Substitutions in a minibinder directed at a Bacillota Nudix hydrolase domain-containing protein

Target sequence: MILTNKNGHVFLDFFAIQEKDIYHYIHDAPLTHSLVVAKYNAKYLLIFNKWKQYWELPGGMIDEGESPRECAERELYEETNQSIEHLQFKGLMKFKLKPDDRLEYGALYSGEIKEITAFQANEEAEEIVFWDKKSKFSNIDEIDAALLEYY

Starting minibinder, 64 residues: QITIETANGQIVTVSEDGNTIRWRRAGARPPTPEELERYIEKLEEEGKTYEAPELREVLKRMRQ

In silico complex, binder last:
């Protein structure tokens, strides 16, 4: 299902493929970032982005020479001080992004946190939350919230 | 709900039913437009062109 967030970014499609097959699917746009659905006791980890002032999944841009898996592991740790030993690759996300309507792919990972560690605020994340998806909780990126329903 | 401030200046809030746990920095506040602009300039210097356009839209709205 196509979904647009409040910033005009469009989630176009999701491809439940094997990780080894990523480069067979990304011919028409770059793979730029990774996102992580991290869970603890049936609660979902979100960060509050201090610059954008909304809640989003942990993740970010893939660095030069970095695999999407390494990016997912690094960004989770950097933004939340949490680690997951064995992230599961869930598939590729395809987006159309404002302002120039460029196409990008992102890699989606998930996993279970065994032990929560204390949060430390950083350059990007001001807060974290472990949210049960049931209590009222607002100002979440609409695309990221929808991803929690699938994975 | 239970709210605890840690020695590191973090505030931990657990909902009454225990289903939601939040961590935040004590005294956190939204950035000023000047702080955001400096961060955007840093990203542009580092060649992170994918992130900067979105943040410039945020900056534009802060100044309206």
């Amino acid at each position: 299902m196509i979904l647009t967030n409040k910033n005009g970014h469009v989630f176009l499609d999701f491809f439940a493929i094997q990780e080894k097959d990523i480069y067979h699917y990304i011919h028409d746009a770059p793979l730029t970032h990774s996102l992580v659905v991290a869970k603890y006791n049936a609660k979902y980890l979100l960060i509050f982005n201090k610059w954008k002032q909304y809640w989003e999944l942990p993740g970010g841009m893939i660095d030069e020479g970095e695999s999407p898996r390494e990016c997912a592991e690094r960004e989770l740790y950097e933004e939340t001080n949490q680690s997951i030993e064995h992230l599961q690759f869930k598939g590729l996300m395809k987006f159309k992004l404002k302002p120039d309507d460029r196409l990008e792919y992102g890699a989606l990972y998930s996993g279970e946190i065994k032990e929560i560690t204390a949060f430390q605020a950083n350059e990007e994340a001001e807060e974290i939350v472990f949210w049960d998806k049931k209590s009222k909780f607002s100002n979440i990126d609409e695309i990221d919230a929808a991803l929690l329903e699938y994975y | 709900q239970i709210t605890i401030e840690t020695a590191n200046g973090q505030i931990v809030t657990v909902s009454e039913d225990g289903n939601t746990i939040r961590w935040r920095r004590a005294g956190a506040r939204p950035p000023t437009p000047e702080e955001l602009e400096r961060y955007i300039e840093k990203l542009e210097e580092e060649g992170k062109t994918y992130e900067a356009p979105e943040l410039r839209e945020v900056l534009k709205r802060m100044r309206q």

The site on this Nudix protein included a strand running from Glu127 to Trp131, the nearby hydrophobic residues Ile116 and Phe119, and a loop bearing Lys50, Trp51 and Lys52. The binder paired its third strand with the target strand and set its two helices against the loop. All structures and binding outcomes described here were computed, and none was measured experimentally. Each variant was compared with the parent sequence, meaning the best design up to that point.

Variant 1. Glutamate was put in place of binder Arg29, a loop residue that grazed target Glu126, and valine in place of Leu36, which rested on target Trp51 from the first helix. Predicted affinity stayed about level with the parent sequence, which was kept. Glu29 made no lasting contact and Val36 only brushed Trp51, suggesting some tolerance for a smaller side chain there.

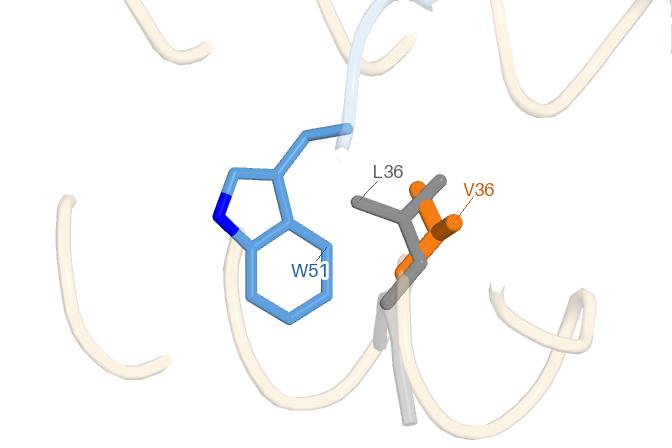
Valine (orange) in place of binder Leu36 (gray), with target Trp51 (blue). The close-ups each come from a single predicted structure, whose polar contacts are dashed; the description keeps to bonds found in a majority of the models.

Variant 2. Tryptophan was put in place of binder Glu35, a first-helix residue in marginal contact with target Trp51. After this substitution, the binder was predicted to bind far more loosely, and the change was dropped. No reliable bound arrangement emerged; the bulky ring may have crowded the target loop.

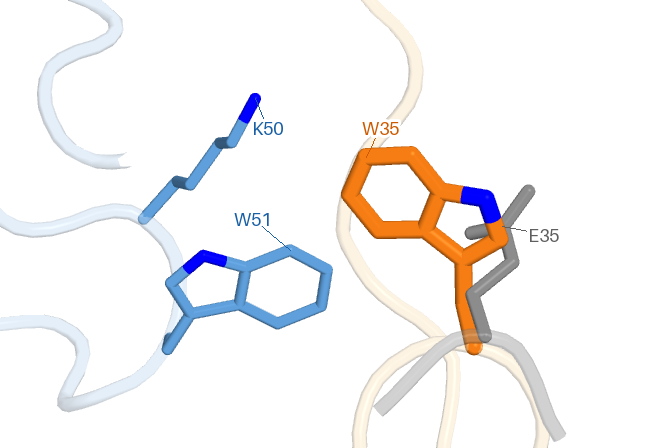
Tryptophan in place of binder Glu35, with target Lys50 and Trp51.

Variant 3. Phenylalanine was put in place of binder Trp23, which lay in the third strand against target Ile116, Phe119, Ile128 and Phe130. Grafting it onto the parent sequence improved the modelled grip, and it was carried forward. Phe23 kept those contacts and the backbone hydrogen bond to Ile128, so the smaller ring perhaps fitted the same hydrophobic pocket more comfortably.

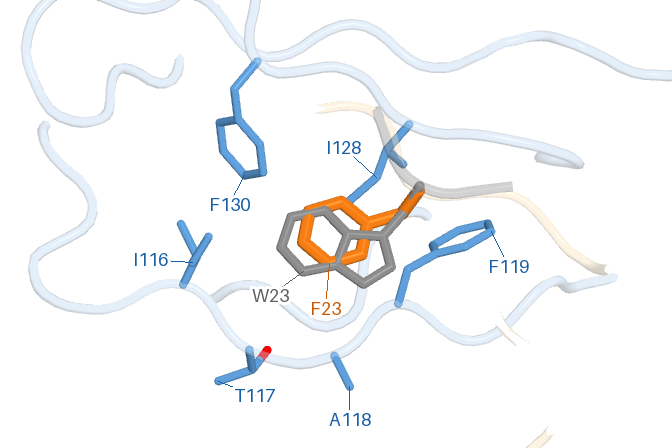
Phenylalanine in place of binder Trp23, with target Ile116, Phe119, Ile128 and Phe130.

Variant 4. The binder received tyrosine in place of third-strand Arg24, which touched target Glu127, and lysine in place of Leu36, which touched target Trp51. It was predicted to engage the target far less tightly than the parent sequence and was discarded. The complex could not be modelled with confidence. Removing a positive charge near Glu127 or adding one beside Trp51 could have been responsible.

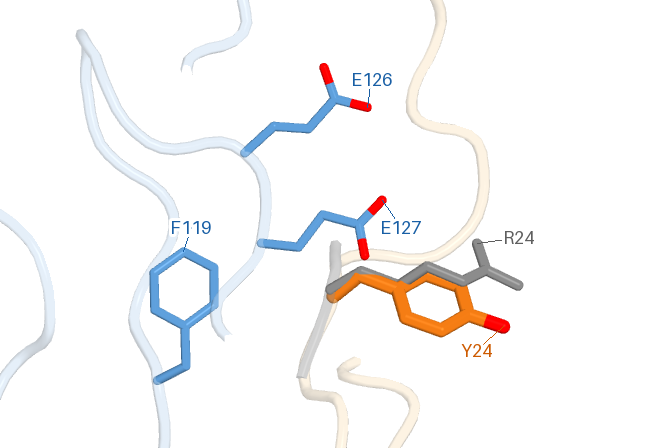
Tyrosine in place of binder Arg24, with target Phe119, Glu126 and Glu127.

Variant 5. Isoleucine was put in place of binder Gln10, which met target Phe119 from the second strand. Computed binding improved, and the substitution was adopted. Ile10 still met Phe119, whose ring plausibly preferred a nonpolar neighbor. Elsewhere, binder Arg25 gained a backbone hydrogen bond with target Glu126, while binder Tyr50 lost one to target Arg102.

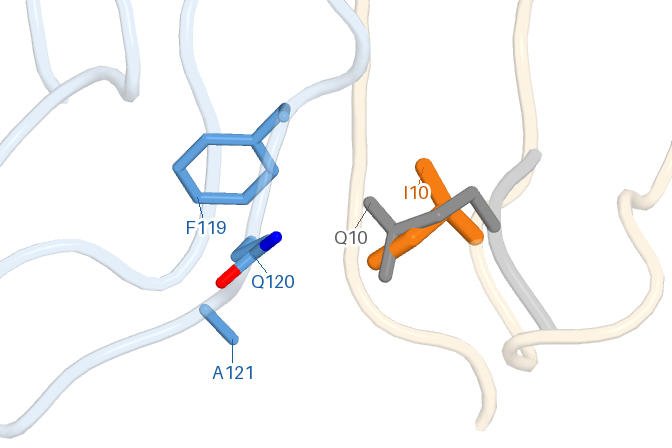
Isoleucine in place of binder Gln10, with target Phe119, Gln120 and Ala121.

Variant 6. Methionine was put in place of binder Pro31, a loop residue nestled against target Lys50 and Trp51. Predicted affinity diminished sharply versus the parent sequence, so proline stayed. The binder had no dependable placement, possibly because the rigid proline ring had held its loop in shape.

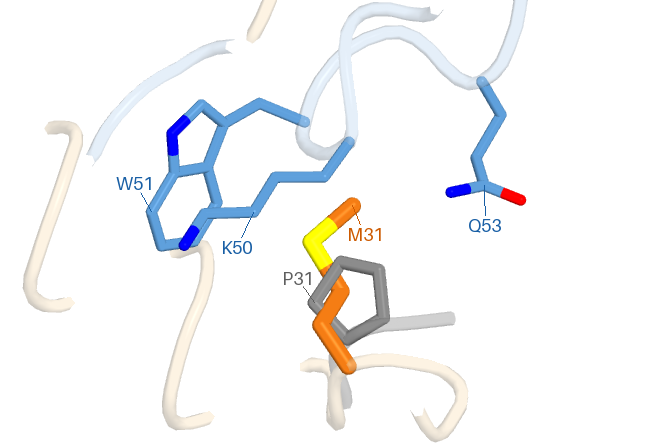
Methionine in place of binder Pro31, with target Lys50, Trp51 and Gln53.

Variant 7. The binder received serine in place of third-strand Arg22, which formed a salt bridge with target Glu127 and touched Val129, and leucine in place of second-helix Glu51, which touched target Met61 near the like-charged Glu124. Afterwards it was expected to bind more loosely, and neither change was kept. Ser22 hydrogen-bonded to Glu127 and still reached Val129, whereas Leu51 had no stable partner. Losing either the salt bridge or the Met61 contact may have mattered.

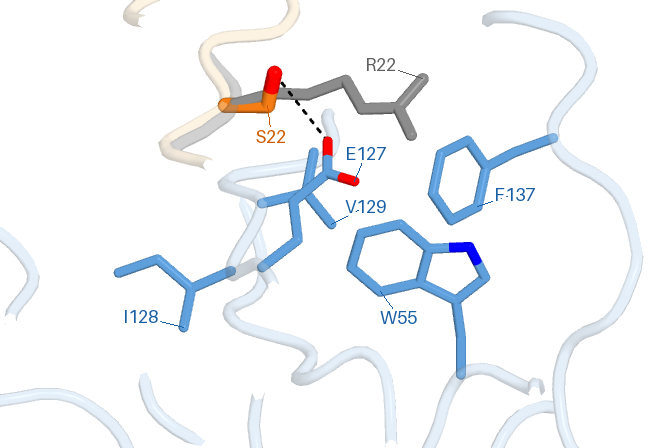
Serine in place of binder Arg22, with target Trp55, Glu127 and Val129.

Variant 8. Lysines were put in place of binder Arg25 and Arg61. Third-strand Arg25 had touched target Ala121 and held Glu126 by a salt bridge and a backbone hydrogen bond; second-helix Arg61 had hydrogen-bonded to target Asn7. Grafting both onto the parent sequence improved the predicted grip, and both were retained. Lys25 preserved the earlier interactions and also lay against Glu126, Lys61 scarcely reached Asn7, and binder Tyr50 met target Pro30 and regained its bond to Arg102. The added packing may have helped, although neither substitution was tried alone.

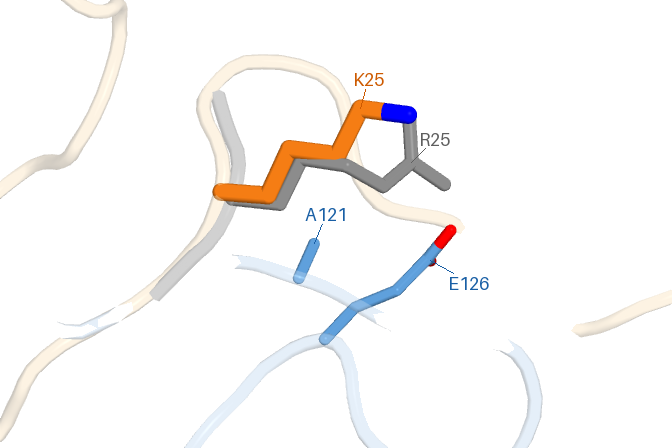
Lysine in place of binder Arg25, with target Ala121 and Glu126.

Variant 9. The binder received threonine in place of Arg22, the partner of target Glu127 and Val129, and methionine in place of second-helix Pro53, which touched target Pro99. It was predicted to engage the target more tightly and became the parent sequence. Thr22 touched Glu127 without a salt bridge, and Met53 stayed on Pro99. Binder Leu55 gained contact with target Trp51, while binder Tyr50 exchanged its hydrogen bond to target Arg102 for packing and left target Pro30 and Thr32. Threonine suits strands and methionine suits helices, so either may have steadied the fold.

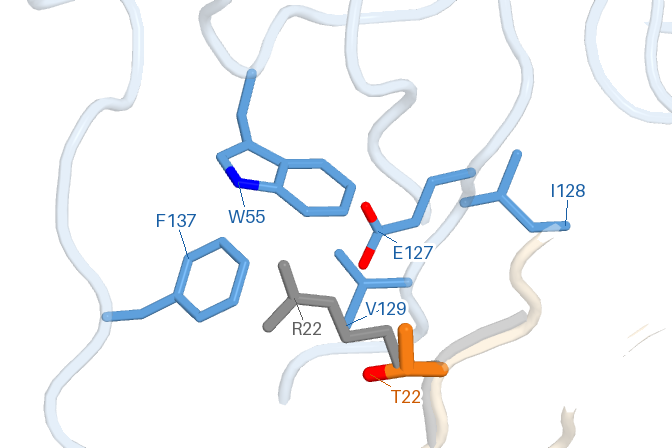
Threonine in place of binder Arg22, with target Trp55, Glu127 and Val129.

Variant 10. Alanine was put in place of binder Arg38, a first-helix residue without a persistent target contact. Computed binding remained comparable, and the parent sequence stood. Ala38 likewise made no lasting contact, which probably explained the result.

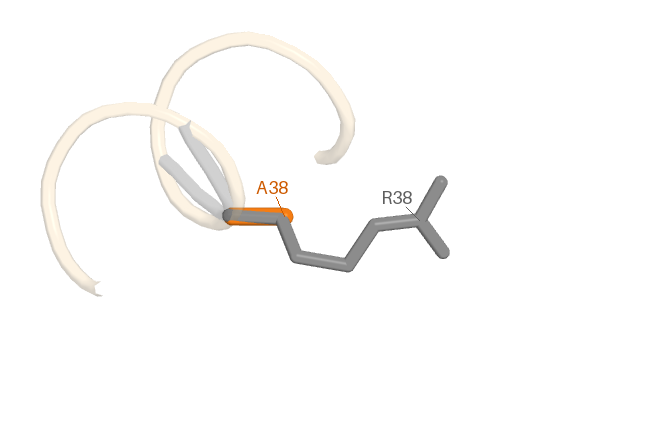
Alanine in place of binder Arg38, with no target residue near enough to draw.

Variant 11. Isoleucine was put in place of binder Val14, a second-strand residue lying off the interface. Predicted affinity was essentially retained, and the change was not adopted. The added methyl group brought no stable contact with the target.

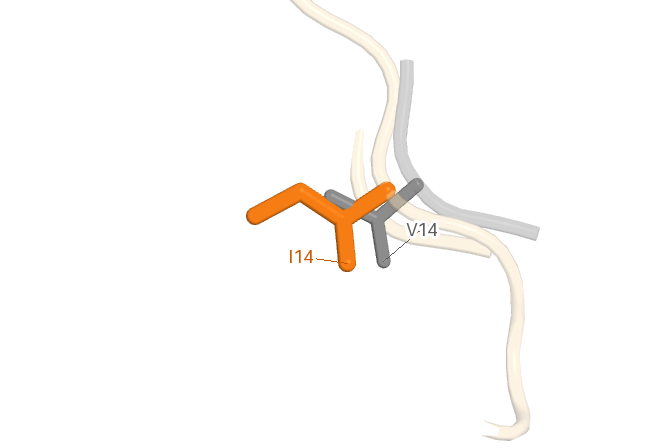
Isoleucine in place of binder Val14, with no target residue near enough to draw.

Variant 12. Leucine was put in place of binder Thr22, which touched target Glu127. After this substitution, the binder was expected to bind much as before, and threonine stayed. Leu22 lay against target Trp55 and Val129 instead, apparently an even trade.

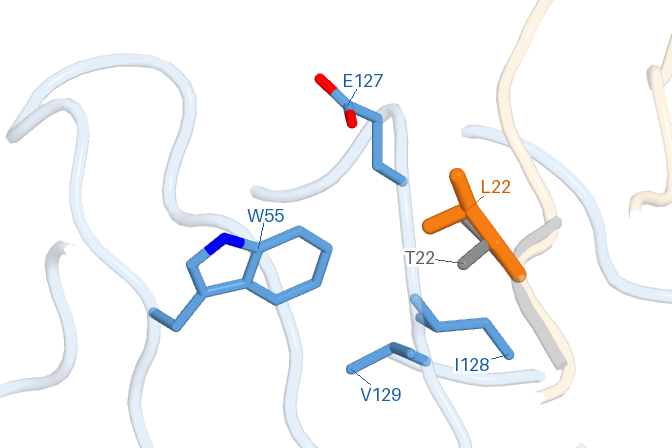
Leucine in place of binder Thr22, with target Trp55, Glu127 and Val129.

Variant 13. The binder received glutamine in place of third-strand Thr20, which hydrogen-bonded to target Ser135, and alanine in place of the noncontacting Arg38. Grafting these onto the parent sequence left its modelled grip about the same, and neither was kept. Gln20 maintained the hydrogen bond and reached target Val129 and Phe137, without evident benefit.

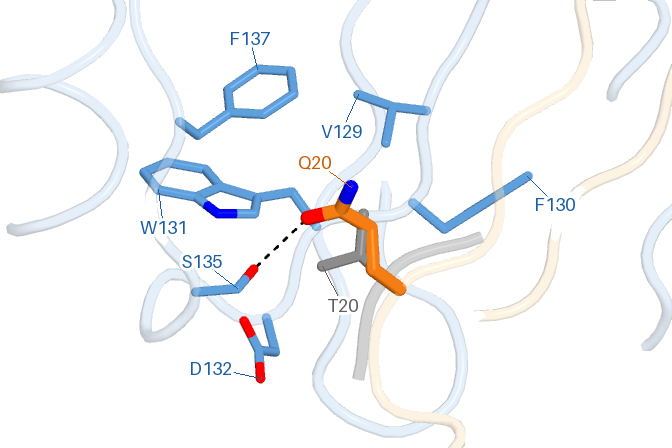
Glutamine in place of binder Thr20, with target Val129, Ser135 and Phe137.

Variant 14. Tyrosines were put in place of binder Ala28, a loop residue against target Glu126, and first-helix Lys42, which formed a salt bridge with target Glu123. This binder was predicted to engage the target far less tightly than the parent sequence and was discarded. Tyr28 touched target Phe48, Lys50 and Glu126 and hydrogen-bonded to Gln53, but Tyr42 had no steady partner, and binder Lys25 lost its packing and salt bridge with Glu126. The lost charge pairs probably outweighed the new contacts.

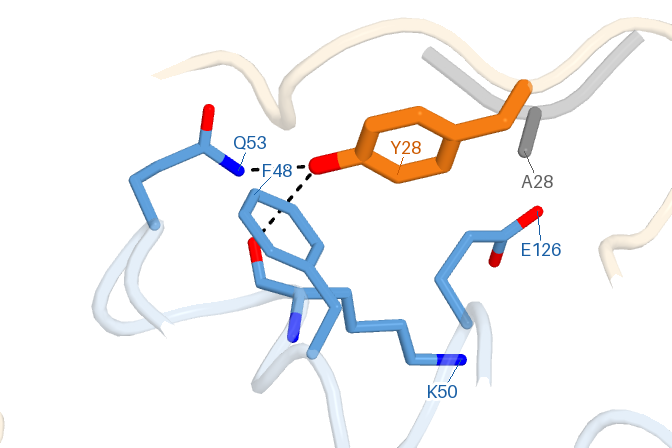
Tyrosine in place of binder Ala28, with target Phe48, Lys50, Gln53 and Glu126.

Variant 15. The binder received glutamate in place of Thr20, the partner of target Ser135, and serine in place of Glu51, which rested on target Met61. Computed binding deteriorated, and both were dropped. Glu20 touched target Val129 but lacked the hydrogen bond, and Ser51 hardly reached Met61. Binder Lys25 also lost its side-chain hold on target Glu126, and binder Met53 left target Pro99. Any of these losses could have contributed.

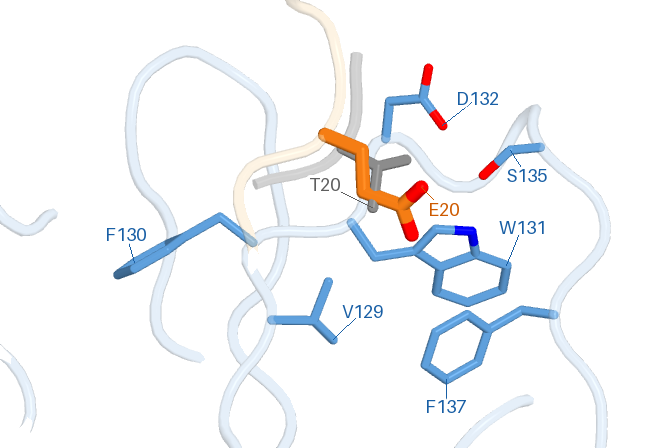
Glutamate in place of binder Thr20, with target Val129, Asp132 and Ser135.

Variant 16. The binder's first helix received arginine in place of Leu36 and valine in place of Tyr39. Both original residues had touched target Trp51, and Tyr39 also Glu123. Predicted affinity diminished versus the parent sequence, which was kept. Both new residues still met Trp51, and Arg36 hydrogen-bonded to its backbone, but Val39 did not reach Glu123. The missing aromatic ring or the added charge may have been the cost.

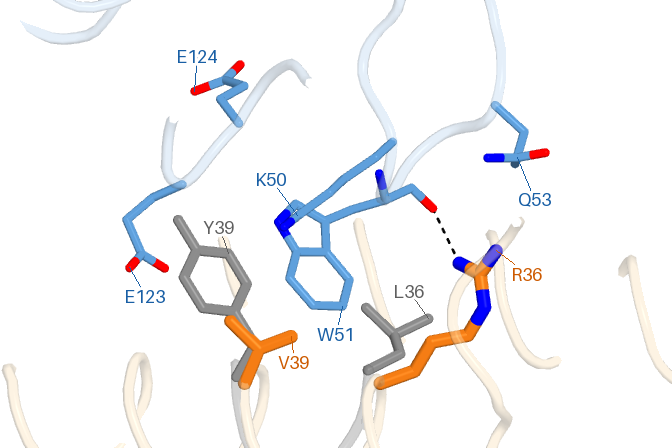
Arginine and valine in place of binder Leu36 and Tyr39, with target Lys50, Trp51 and Glu123.

Variant 17. The binder received phenylalanine in place of Leu36, beside target Trp51, and aspartate in place of second-helix Glu54, which hydrogen-bonded to target His9 and formed a salt bridge with Lys52. Afterwards it was expected to bind more loosely, and neither change was kept. Phe36 stayed on Trp51, but Asp54 only grazed target His9, Lys52, Lys98 and Arg102, suggesting that the shorter acid lacked the necessary reach.

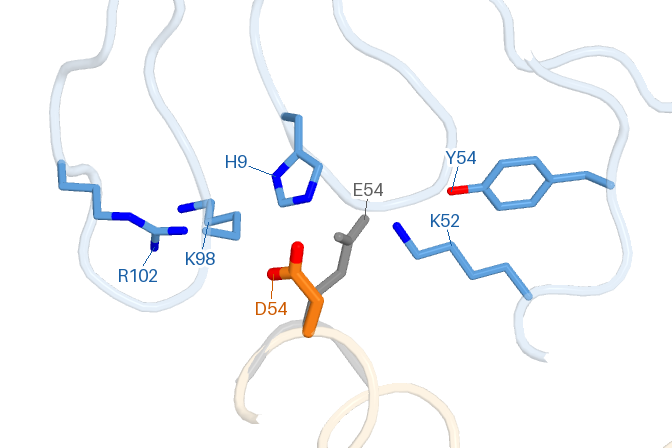
Aspartate in place of binder Glu54, with target His9, Lys52, Lys98 and Arg102.

The best design was variant 9, which had accumulated Ile10, Thr22, Phe23, Lys25, Met53 and Lys61. It was predicted to bind far better than the starting design, with a confidently modelled interface.

Final sequence: QITIETANGIIVTVSEDGNTITFRKAGARPPTPEELERYIEKLEEEGKTYEAMELREVLKKMRQ

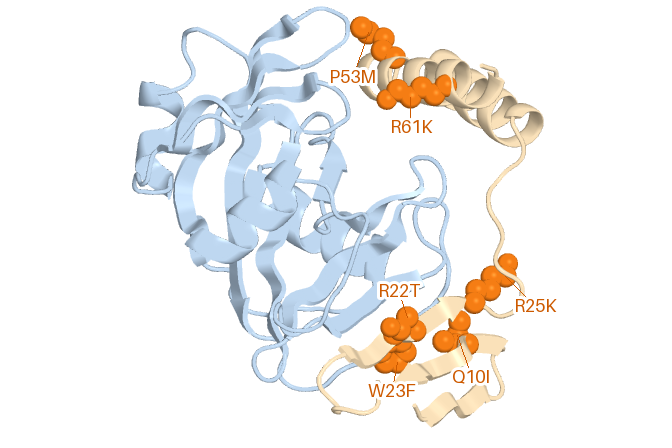
The final complex, with the target pale blue, the binder pale orange and side chains differing from the start as orange spheres.

Overall, the predictions favored a binder strand paired with the target backbone at Glu126, Ile128 and Phe130. Phenylalanine was preferred to tryptophan at binder position 23, in the hydrophobic pocket, and isoleucine to glutamine at position 10, against target Phe119. Binder position 22 accepted threonine or leucine, and position 20 a neutral hydrogen-bonding partner for target Ser135. Around target Trp51, the favored binder kept Pro31, a nonpolar residue at position 36 and Tyr39.

Evidence from paired substitutions, which was less certain, favored lysines at binder positions 25 and 42 facing target Glu126 and Glu123, methionine at 53 against target Pro99, and glutamates at 51 and 54 long enough to reach target Met61 and Lys52, respectively. The predictions argued against methionine in place of binder Pro31, tryptophan in place of Glu35, and, more tentatively, positive charge at position 36 or extra contacts gained at the expense of the salt bridges to target Glu123 and Glu126.